# Editing a nanobody against a Bacteroidales DUF3791 domain-containing protein

The target was a DUF3791 domain-containing protein from Bacteroidales: MTQDIQFQIECLATELTEMLMAEYDWDIRHALDELYSSTTFAKLNDPECGLYYQGAVYIFQFLKSEIETGKIA

The starting nanobody, numbered sequentially along its chain, was: QLQLVESGGGLVQAGGSMRLSCAASGSISGKVMGWHRQAPGKQRELVAAILNDRTYYDDSVKGRFTISRDNTKNTVYLQMNSLKVEDTAVYYCARMSAGNFDYAYWGQGTQVTVSS

Here is the predicted structure of the unmutated complex.
Amino acid sequence: MTQDIQFQIECLATELTEMLMAEYDWDIRHALDELYSSTTFAKLNDPECGLYYQGAVYIFQFLKSEIETGKIA
Amino acid sequence: QLQLVESGGGLVQAGGSMRLSCAASGSISGKVMGWHRQAPGKQRELVAAILNDRTYYDDSVKGRFTISRDNTKNTVYLQMNSLKVEDTAVYYCARMSAGNFDYAYWGQGTQVTVSS
Repeated sequence: MTQDIQFQIECLATELTEMLMAEYDWDIRHALDELYSSTTFAKLNDPECGLYYQGAVYIFQFLKSEIETGKIA
Repeated sequence: QLQLVESGGGLVQAGGSMRLSCAASGSISGKVMGWHRQAPGKQRELVAAILNDRTYYDDSVKGRFTISRDNTKNTVYLQMNSLKVEDTAVYYCARMSAGNFDYAYWGQGTQVTVSS
């Protein structure tokens, strides 16, 4: 994985953390714990998936679905 | 490669104050930075974290500790007031990251000892 992709994923992770805090009124710790343990985040880091080419708003919809239903879709 | 160096620890009387510094060898802007501590016989625990203008504090330190940063100096601070003996620990600066990248960078730690 290239440094450019790693940088993009870190930027997305930061945006997703902020979006989780805003959506669910979570503190930094809770938002990070949920993000790091999610299947959505695992797919974000998967080079065969290519999810890191998408914007944070698009990715967040999968993350919301996972949190609220236990499933990404 | 990011390097983190903590300083400012030492011996302090209960009720006293101390400020820890964490100098980073590279940019910390836009990253989640944190202070963790590990007391003897206990696991390392998150004490405080900062992301941009947002902060988090563990309940045991809320109101007594303040995390801050200076992005122009690539430095994170922990101001510790009203120190208690139970705050005695090795304090570690960390950049908290995500994924299978380098998901954490840790400093070597600085000892804080609070005597009664």

All structures and effects on binding here are a prediction model's presumably reasonable guesses, and none was measured.

## CDR1 and the target helix around Glu10

The first trial was Lys31Trp in the binder's CDR1, where the lysine formed a salt bridge with target Glu10. The modelled interaction got stronger, and this variant became the incumbent, the base for further edits. Trp31 lay against target Phe7, Glu10 and Cys11. Elsewhere, binder Ala49 gained contact with target Ile28, and binder Tyr105 a hydrogen bond to Glu10. Covering the helix with a broad ring was probably worth more than the lysine's charge pair.

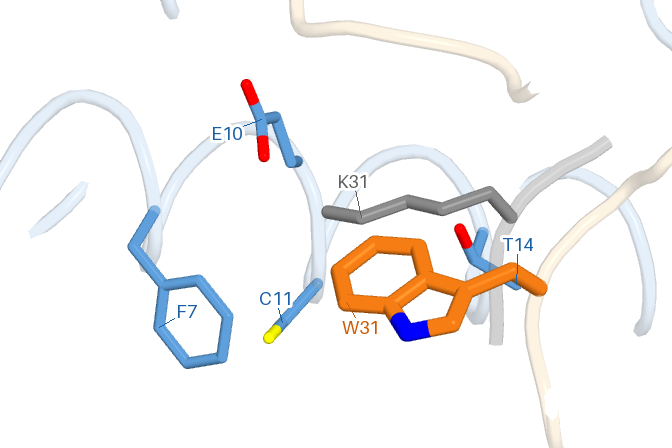
Lys31Trp is shown with the old side chain in gray, the new one in orange, and target Phe7, Glu10, Cys11 and Thr14 in blue. These views use one predicted model apiece and draw its polar contacts as dashes; a bond that most other predictions lack is treated as absent in the text.

## CDR2 and the surface around target Ile28

Ala49Phe enlarged the CDR2 alanine that rested against target Ile28. This was computed to be strongly unfavorable. The nanobody could not be placed reliably, perhaps because a space suited to a methyl group could not take a phenyl ring.

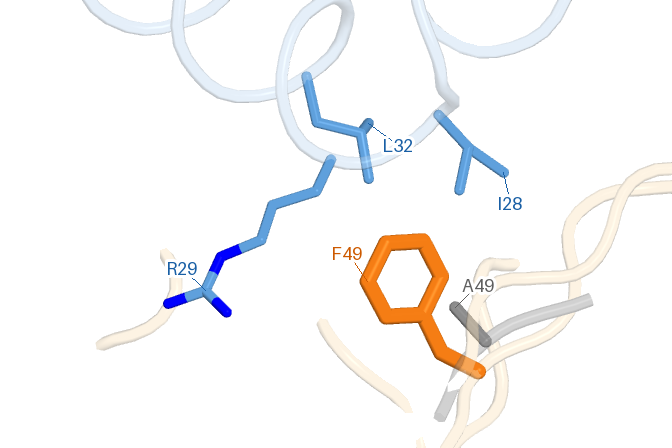
Ala49Phe is shown beside target Ile28, Arg29 and Leu32.

Tyr56Glu and Asn100Ser were tried together. Binder Tyr56 lay across target Asp27, Ile28 and Arg29 and hydrogen-bonded to the arginine, while Asn100 in CDR3 only grazed target Tyr36. The modelled interaction became much weaker, with no dependable arrangement of the complex. Losing the ring and putting a negative charge near Asp27 seems a likely cause, though the two edits were not separated.

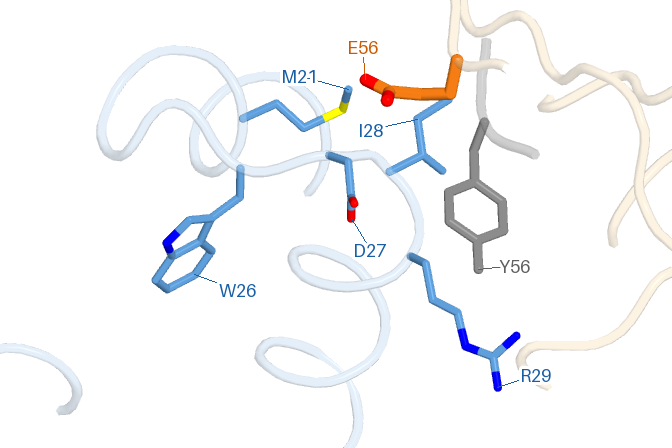
Tyr56Glu is shown with target Met21, Trp26, Asp27, Ile28 and Arg29.

Leu51Arg put a positive charge in place of the CDR2 leucine that touched target Glu18 and Ile28. It was computed to be highly unfavorable, and no trustworthy structure emerged. Although Glu18 offered a possible charge partner, the site presumably needed a nonpolar group against Ile28.

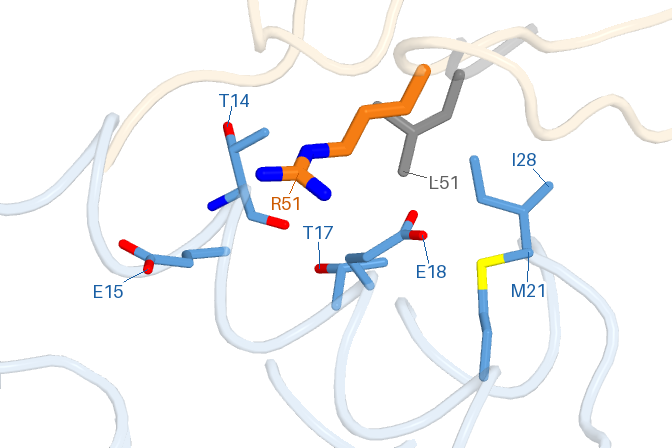
Leu51Arg is shown among target Thr14, Glu15, Thr17, Glu18, Met21 and Ile28.

Leu51Ile exchanged the same leucine, between target Glu18 and Ile28, for its isomer. The modelled interaction weakened sharply, leaving the binding geometry uncertain. The two residues are about equally hydrophobic, so shape probably mattered: isoleucine branches at the beta carbon, moving bulk toward the backbone.

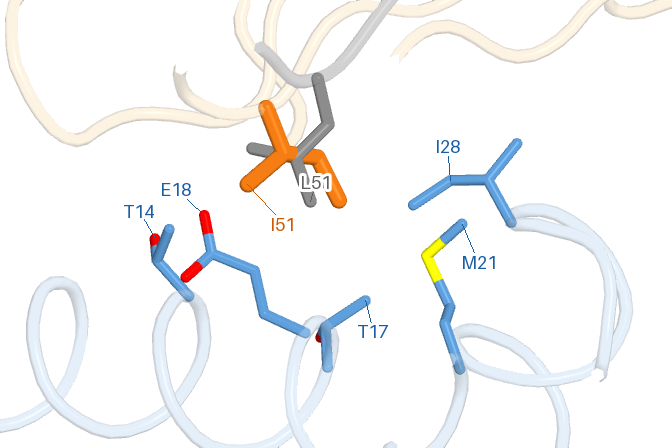
Leu51Ile is shown with target Thr14, Thr17, Glu18, Met21 and Ile28.

Leu51Val shortened the side chain that met target Glu18 and Ile28. The computed effect was very unfavorable, with no credible placement of the binder. Valine shares isoleucine's early branch and reaches less far, which suggested that this position needed nonpolar bulk held away from the backbone.

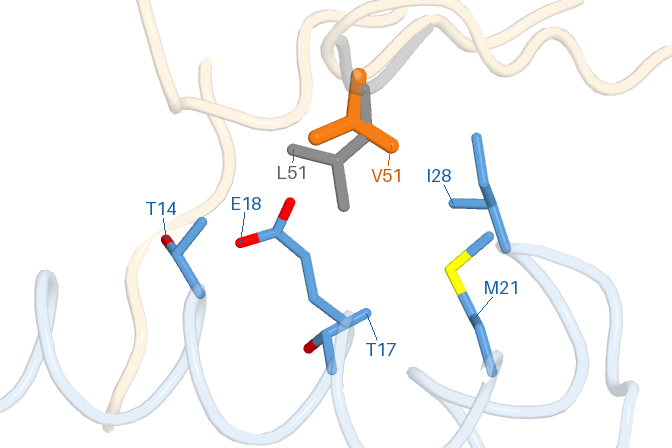
Leu51Val is laid onto the incumbent's pose beside target Thr14, Thr17, Glu18, Met21 and Ile28.

Tyr56Leu replaced the binder tyrosine that covered target Asp27, Ile28 and Arg29. The modelled interaction got far weaker, and the new contacts could not be read reliably. Like glutamate, leucine lacks a flat aromatic face, and its side chain cannot hydrogen-bond to Arg29. Hydrophobicity alone was apparently insufficient.

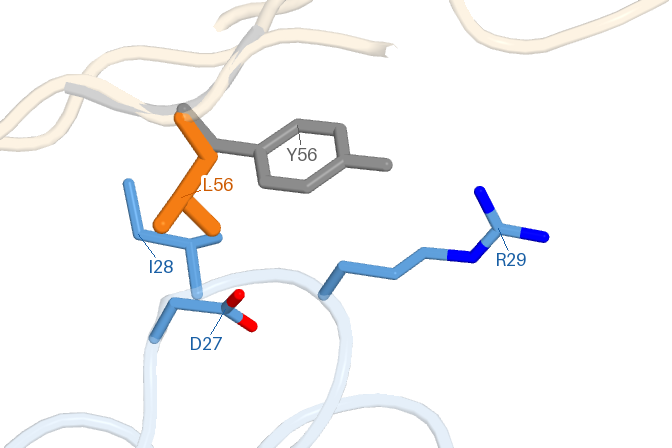
Tyr56Leu is laid onto the incumbent's pose beside target Asp27, Ile28 and Arg29.

## CDR1 and CDR3 near target Leu32

Val32Gly removed a CDR1 side chain that only brushed target Ile28 and Leu32. The edit was computed to be strongly unfavorable, and the complex had no well-defined geometry. Such light contacts do not explain the loss. The valine may have supported the binder's own loop, which glycine would loosen.

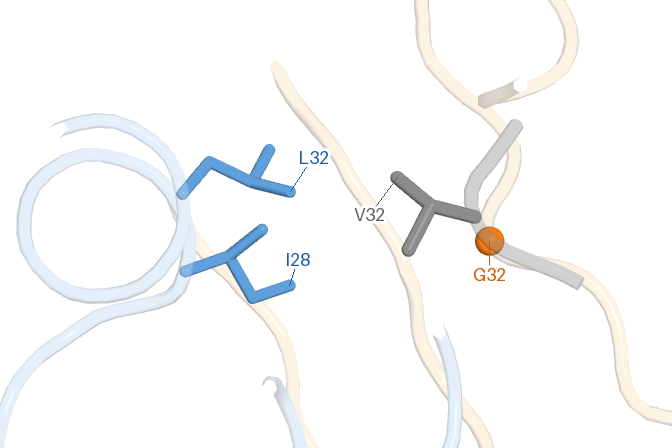
Val32Gly is shown next to target Ile28 and Leu32.

Val32Tyr put a large aromatic group at that same point of light contact with target Ile28 and Leu32. A much weaker modelled interaction followed, without a reliable structure. Crowding is a plausible reason, and together with the glycine result it suggested a need for a compact side chain.

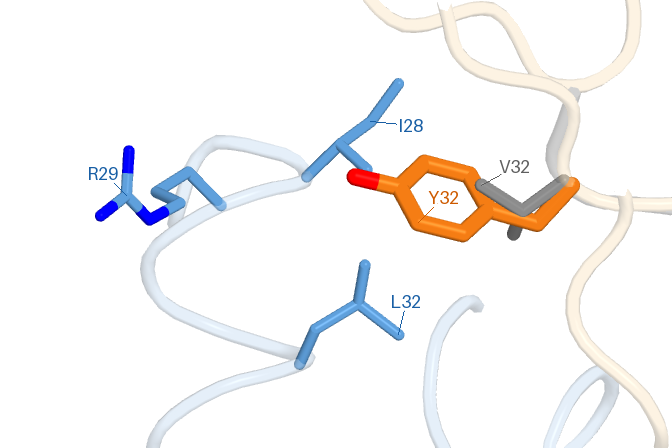
Val32Tyr is laid onto the incumbent's pose near target Ile28, Arg29 and Leu32.

Met96Ile and Ala98Gly came together in CDR3. The methionine touched target Ala13, Thr14, Leu32 and Tyr36, and the alanine touched target Ile9 and Glu10. The pair was computed to be favorable, and both edits joined the incumbent. Ile96 kept only the Leu32 contact, Gly98 lightly met Tyr36, and binder Ser97 now leaned on Glu10 instead of hydrogen-bonding to it. These sparser contacts do not explain the gain. The loop may have settled more comfortably, but neither edit can be credited alone.

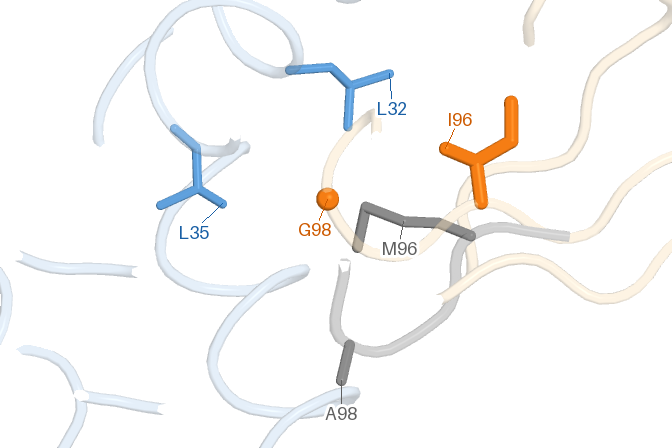
Met96Ile and Ala98Gly are shown with target Leu32 and Leu35, with the old binder laid onto the new pose.

## CDR2 near target Glu18

Asn52Phe replaced a CDR2 asparagine that hydrogen-bonded to target Glu18. The modelled interaction got weaker. The ring still rested against Glu18, but it offered the carboxylate no hydrogen bond donor, which probably accounted for the loss.

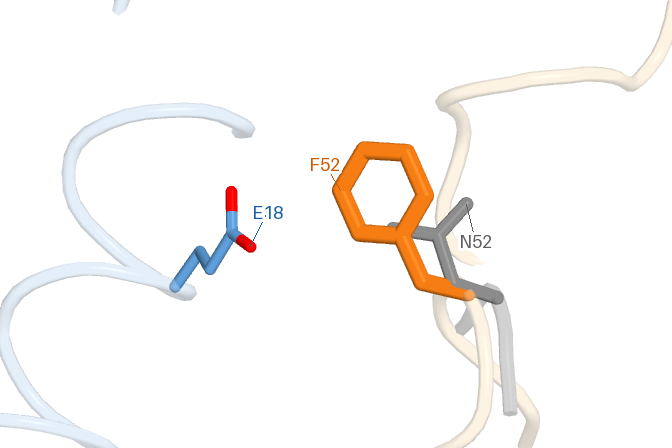
Asn52Phe is shown beside target Glu18.

Leu51Phe introduced a ring where the binder's leucine touched target Glu18 and Ile28. The modelled interaction strengthened, making this the incumbent. Phe51 kept both contacts and also reached target Thr14, Thr17 and Met21. Like leucine, phenylalanine is nonpolar and unbranched at the beta carbon, and its larger surface seemed to fill the space between the target helices more fully.

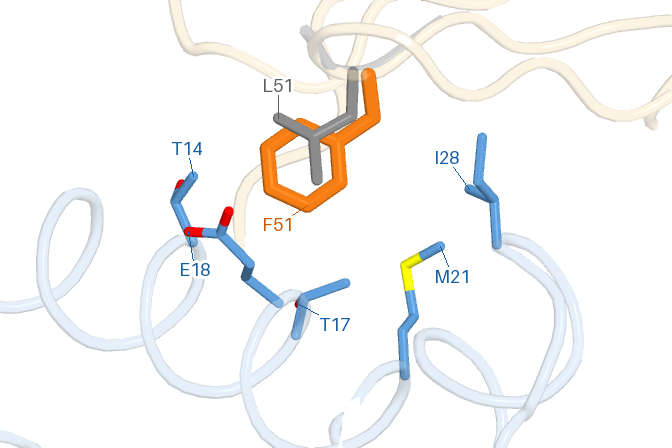
Leu51Phe is shown among target Thr14, Thr17, Glu18, Met21 and Ile28.

## The loops along the target's helical face

Trp31Ser was combined with Ser97Phe. In the incumbent, Trp31 covered target Phe7, Glu10, Cys11 and Thr14, while Ser97 sat against Glu10. The combination was computed to be highly unfavorable. Ser31 made no lasting contact, whereas Phe97 touched target Glu10 and Ala13. Losing the tryptophan's broad footprint is the simplest explanation, though the new phenylalanine may have contributed.

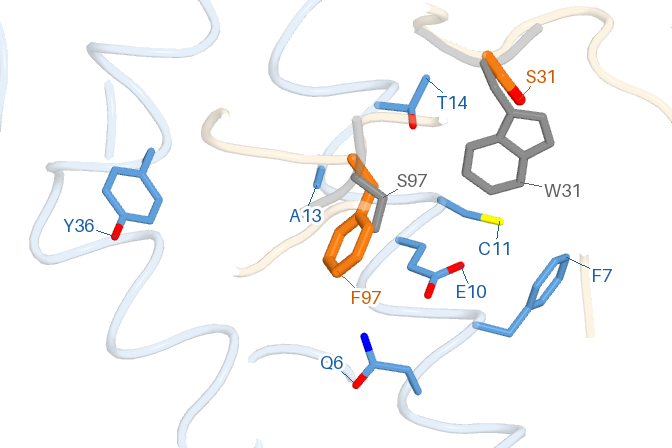
Trp31Ser and Ser97Phe are shown with target residues including Phe7, Glu10, Cys11, Ala13 and Thr14.

The next trial paired Phe51His with Gly98Trp. Binder Phe51 contacted target Thr14, Thr17, Glu18, Met21 and Ile28, and Gly98 by now had a backbone hydrogen bond to target Tyr36. The modelled interaction became far weaker, with no reliable docking arrangement. Histidine may have been too polar for its site, tryptophan too bulky for the loop, or both.

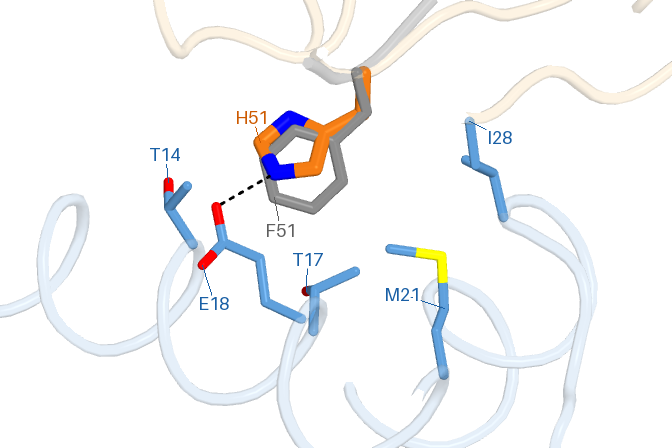
Phe51His is shown with target Thr14, Thr17, Glu18, Met21 and Ile28.

Ser97Ala removed the hydroxyl from the CDR3 serine lying against target Glu10. The computed effect was about neutral, so the incumbent kept its serine. Ala97 made only glancing contact with target Glu10, Thr14 and Tyr36, and the hydroxyl appeared to matter little.

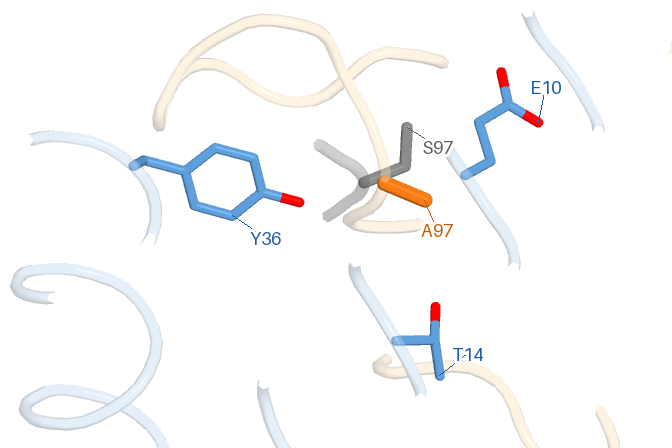
Ser97Ala is shown near target Glu10, Thr14 and Tyr36.

Trp31His and Phe51Ser changed two binder rings at once, one over target Phe7, Glu10, Cys11 and Thr14, the other against the patch around target Met21 and Ile28. Together they were computed to be very unfavorable, and the binder's position became uncertain. Both replacements were smaller and more polar, so either could have cost nonpolar contact.

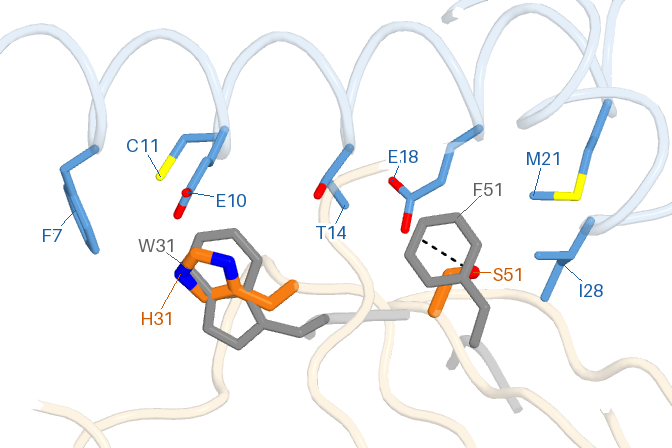
Trp31His and Phe51Ser are shown with target Phe7, Glu10, Cys11, Thr14, Glu18, Met21 and Ile28.

Phe51Ser was then tried alone, taking the ring away from target Thr14, Thr17, Glu18, Met21 and Ile28. The modelled interaction weakened greatly, and no convincing complex was predicted. This edit was thus enough even with binder Trp31 present, presumably because serine left the nonpolar patch uncovered.

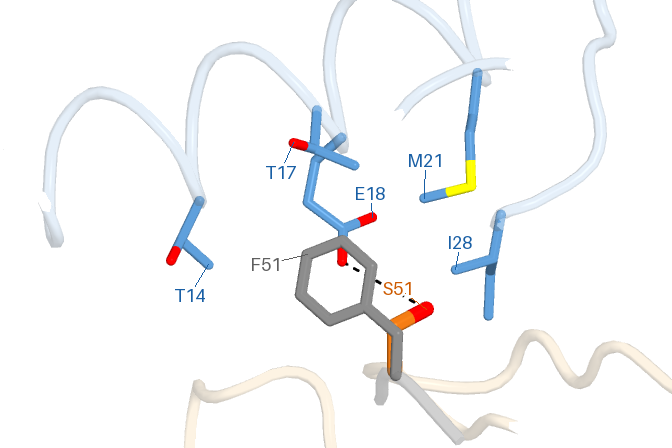
Phe51Ser is shown among target Thr14, Thr17, Glu18, Met21 and Ile28.

## CDR3 and the target's N-terminal region

Asn100Phe changed a CDR3 residue that had no persistent target contact in the incumbent. The modelled interaction was essentially unchanged, and the edit was not kept. Phe100 reached target Met1, but contact with a probably mobile chain end may be worth little.

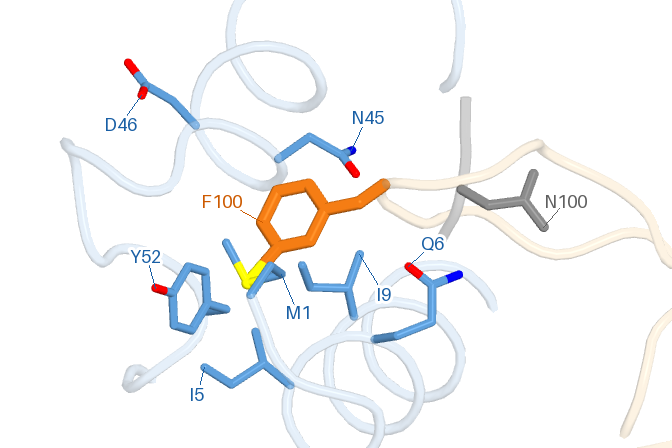
Asn100Phe is shown with target residues including Met1, Ile5, Gln6 and Ile9.

Asn100Gln was paired with Tyr105Asn. Binder Asn100 had no regular partner on the target, while Tyr105 both lay against target Glu10 and hydrogen-bonded to it. The pair was computed to be strongly unfavorable. Gln100 just skimmed target Gln6, and Asn105 held no stable contact. Since position 100 had tolerated phenylalanine, losing the tyrosine was the likelier cause, although that edit was never tested alone.

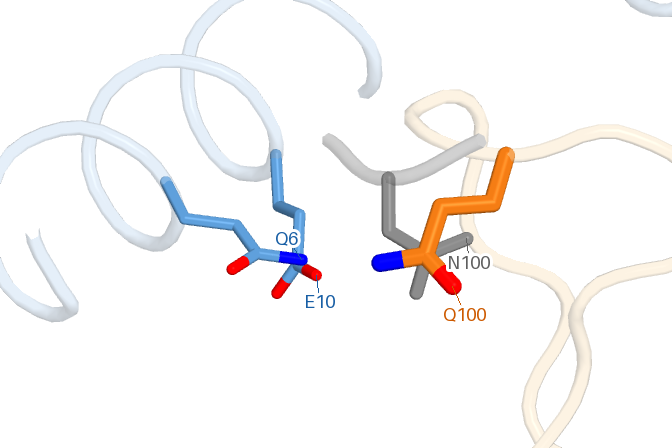
Asn100Gln is shown beside target Gln6 and Glu10.

## The whole interface

The best design carried Lys31Trp, Leu51Phe, Met96Ile and Ala98Gly. Its modelled interaction was far stronger than that of the starting nanobody, and its interface was predicted with moderate confidence.

Its sequence was: QLQLVESGGGLVQAGGSMRLSCAASGSISGWVMGWHRQAPGKQRELVAAIFNDRTYYDDSVKGRFTISRDNTKNTVYLQMNSLKVEDTAVYYCARISGGNFDYAYWGQGTQVTVSS

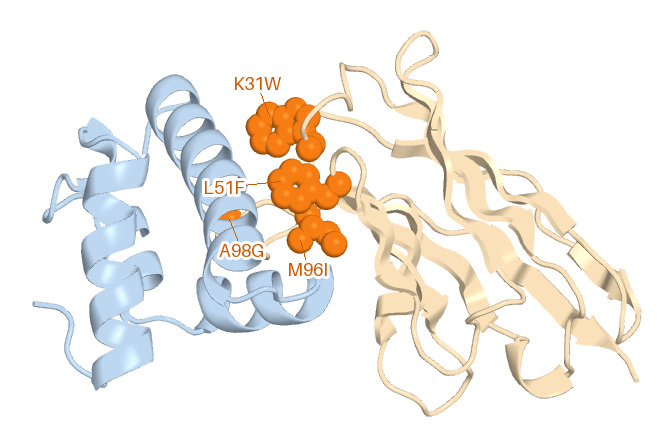
The final complex is shown with the target in pale blue, the binder in pale orange, and side chains that differ from the start as orange spheres.

The predictions favored aromatic side chains at three binder positions: Trp31 over target Phe7 and Cys11, Phe51 against target Met21 and Ile28, and Tyr56 along target Asp27 to Arg29. Polar partners for the target's charges surrounded them. Binder Arg95 and Tyr105 engaged Glu10, binder Asn52 hydrogen-bonded to Glu18, and binder Asp58 paired with Arg29, though Arg95 and Asp58 were never edited.

Elsewhere in the binder, the predictions favored compact residues, namely Val32, Ala49 and the pair of Ile96 and Gly98, while alanine at 97 or phenylalanine at 100 made little difference. They argued against small, charged or beta-branched residues at 51, large rings at 32, 49 or 52, glycine at 32, and giving up Tyr56. Less directly, the paired edits also argued against shrinking Trp31 or Tyr105.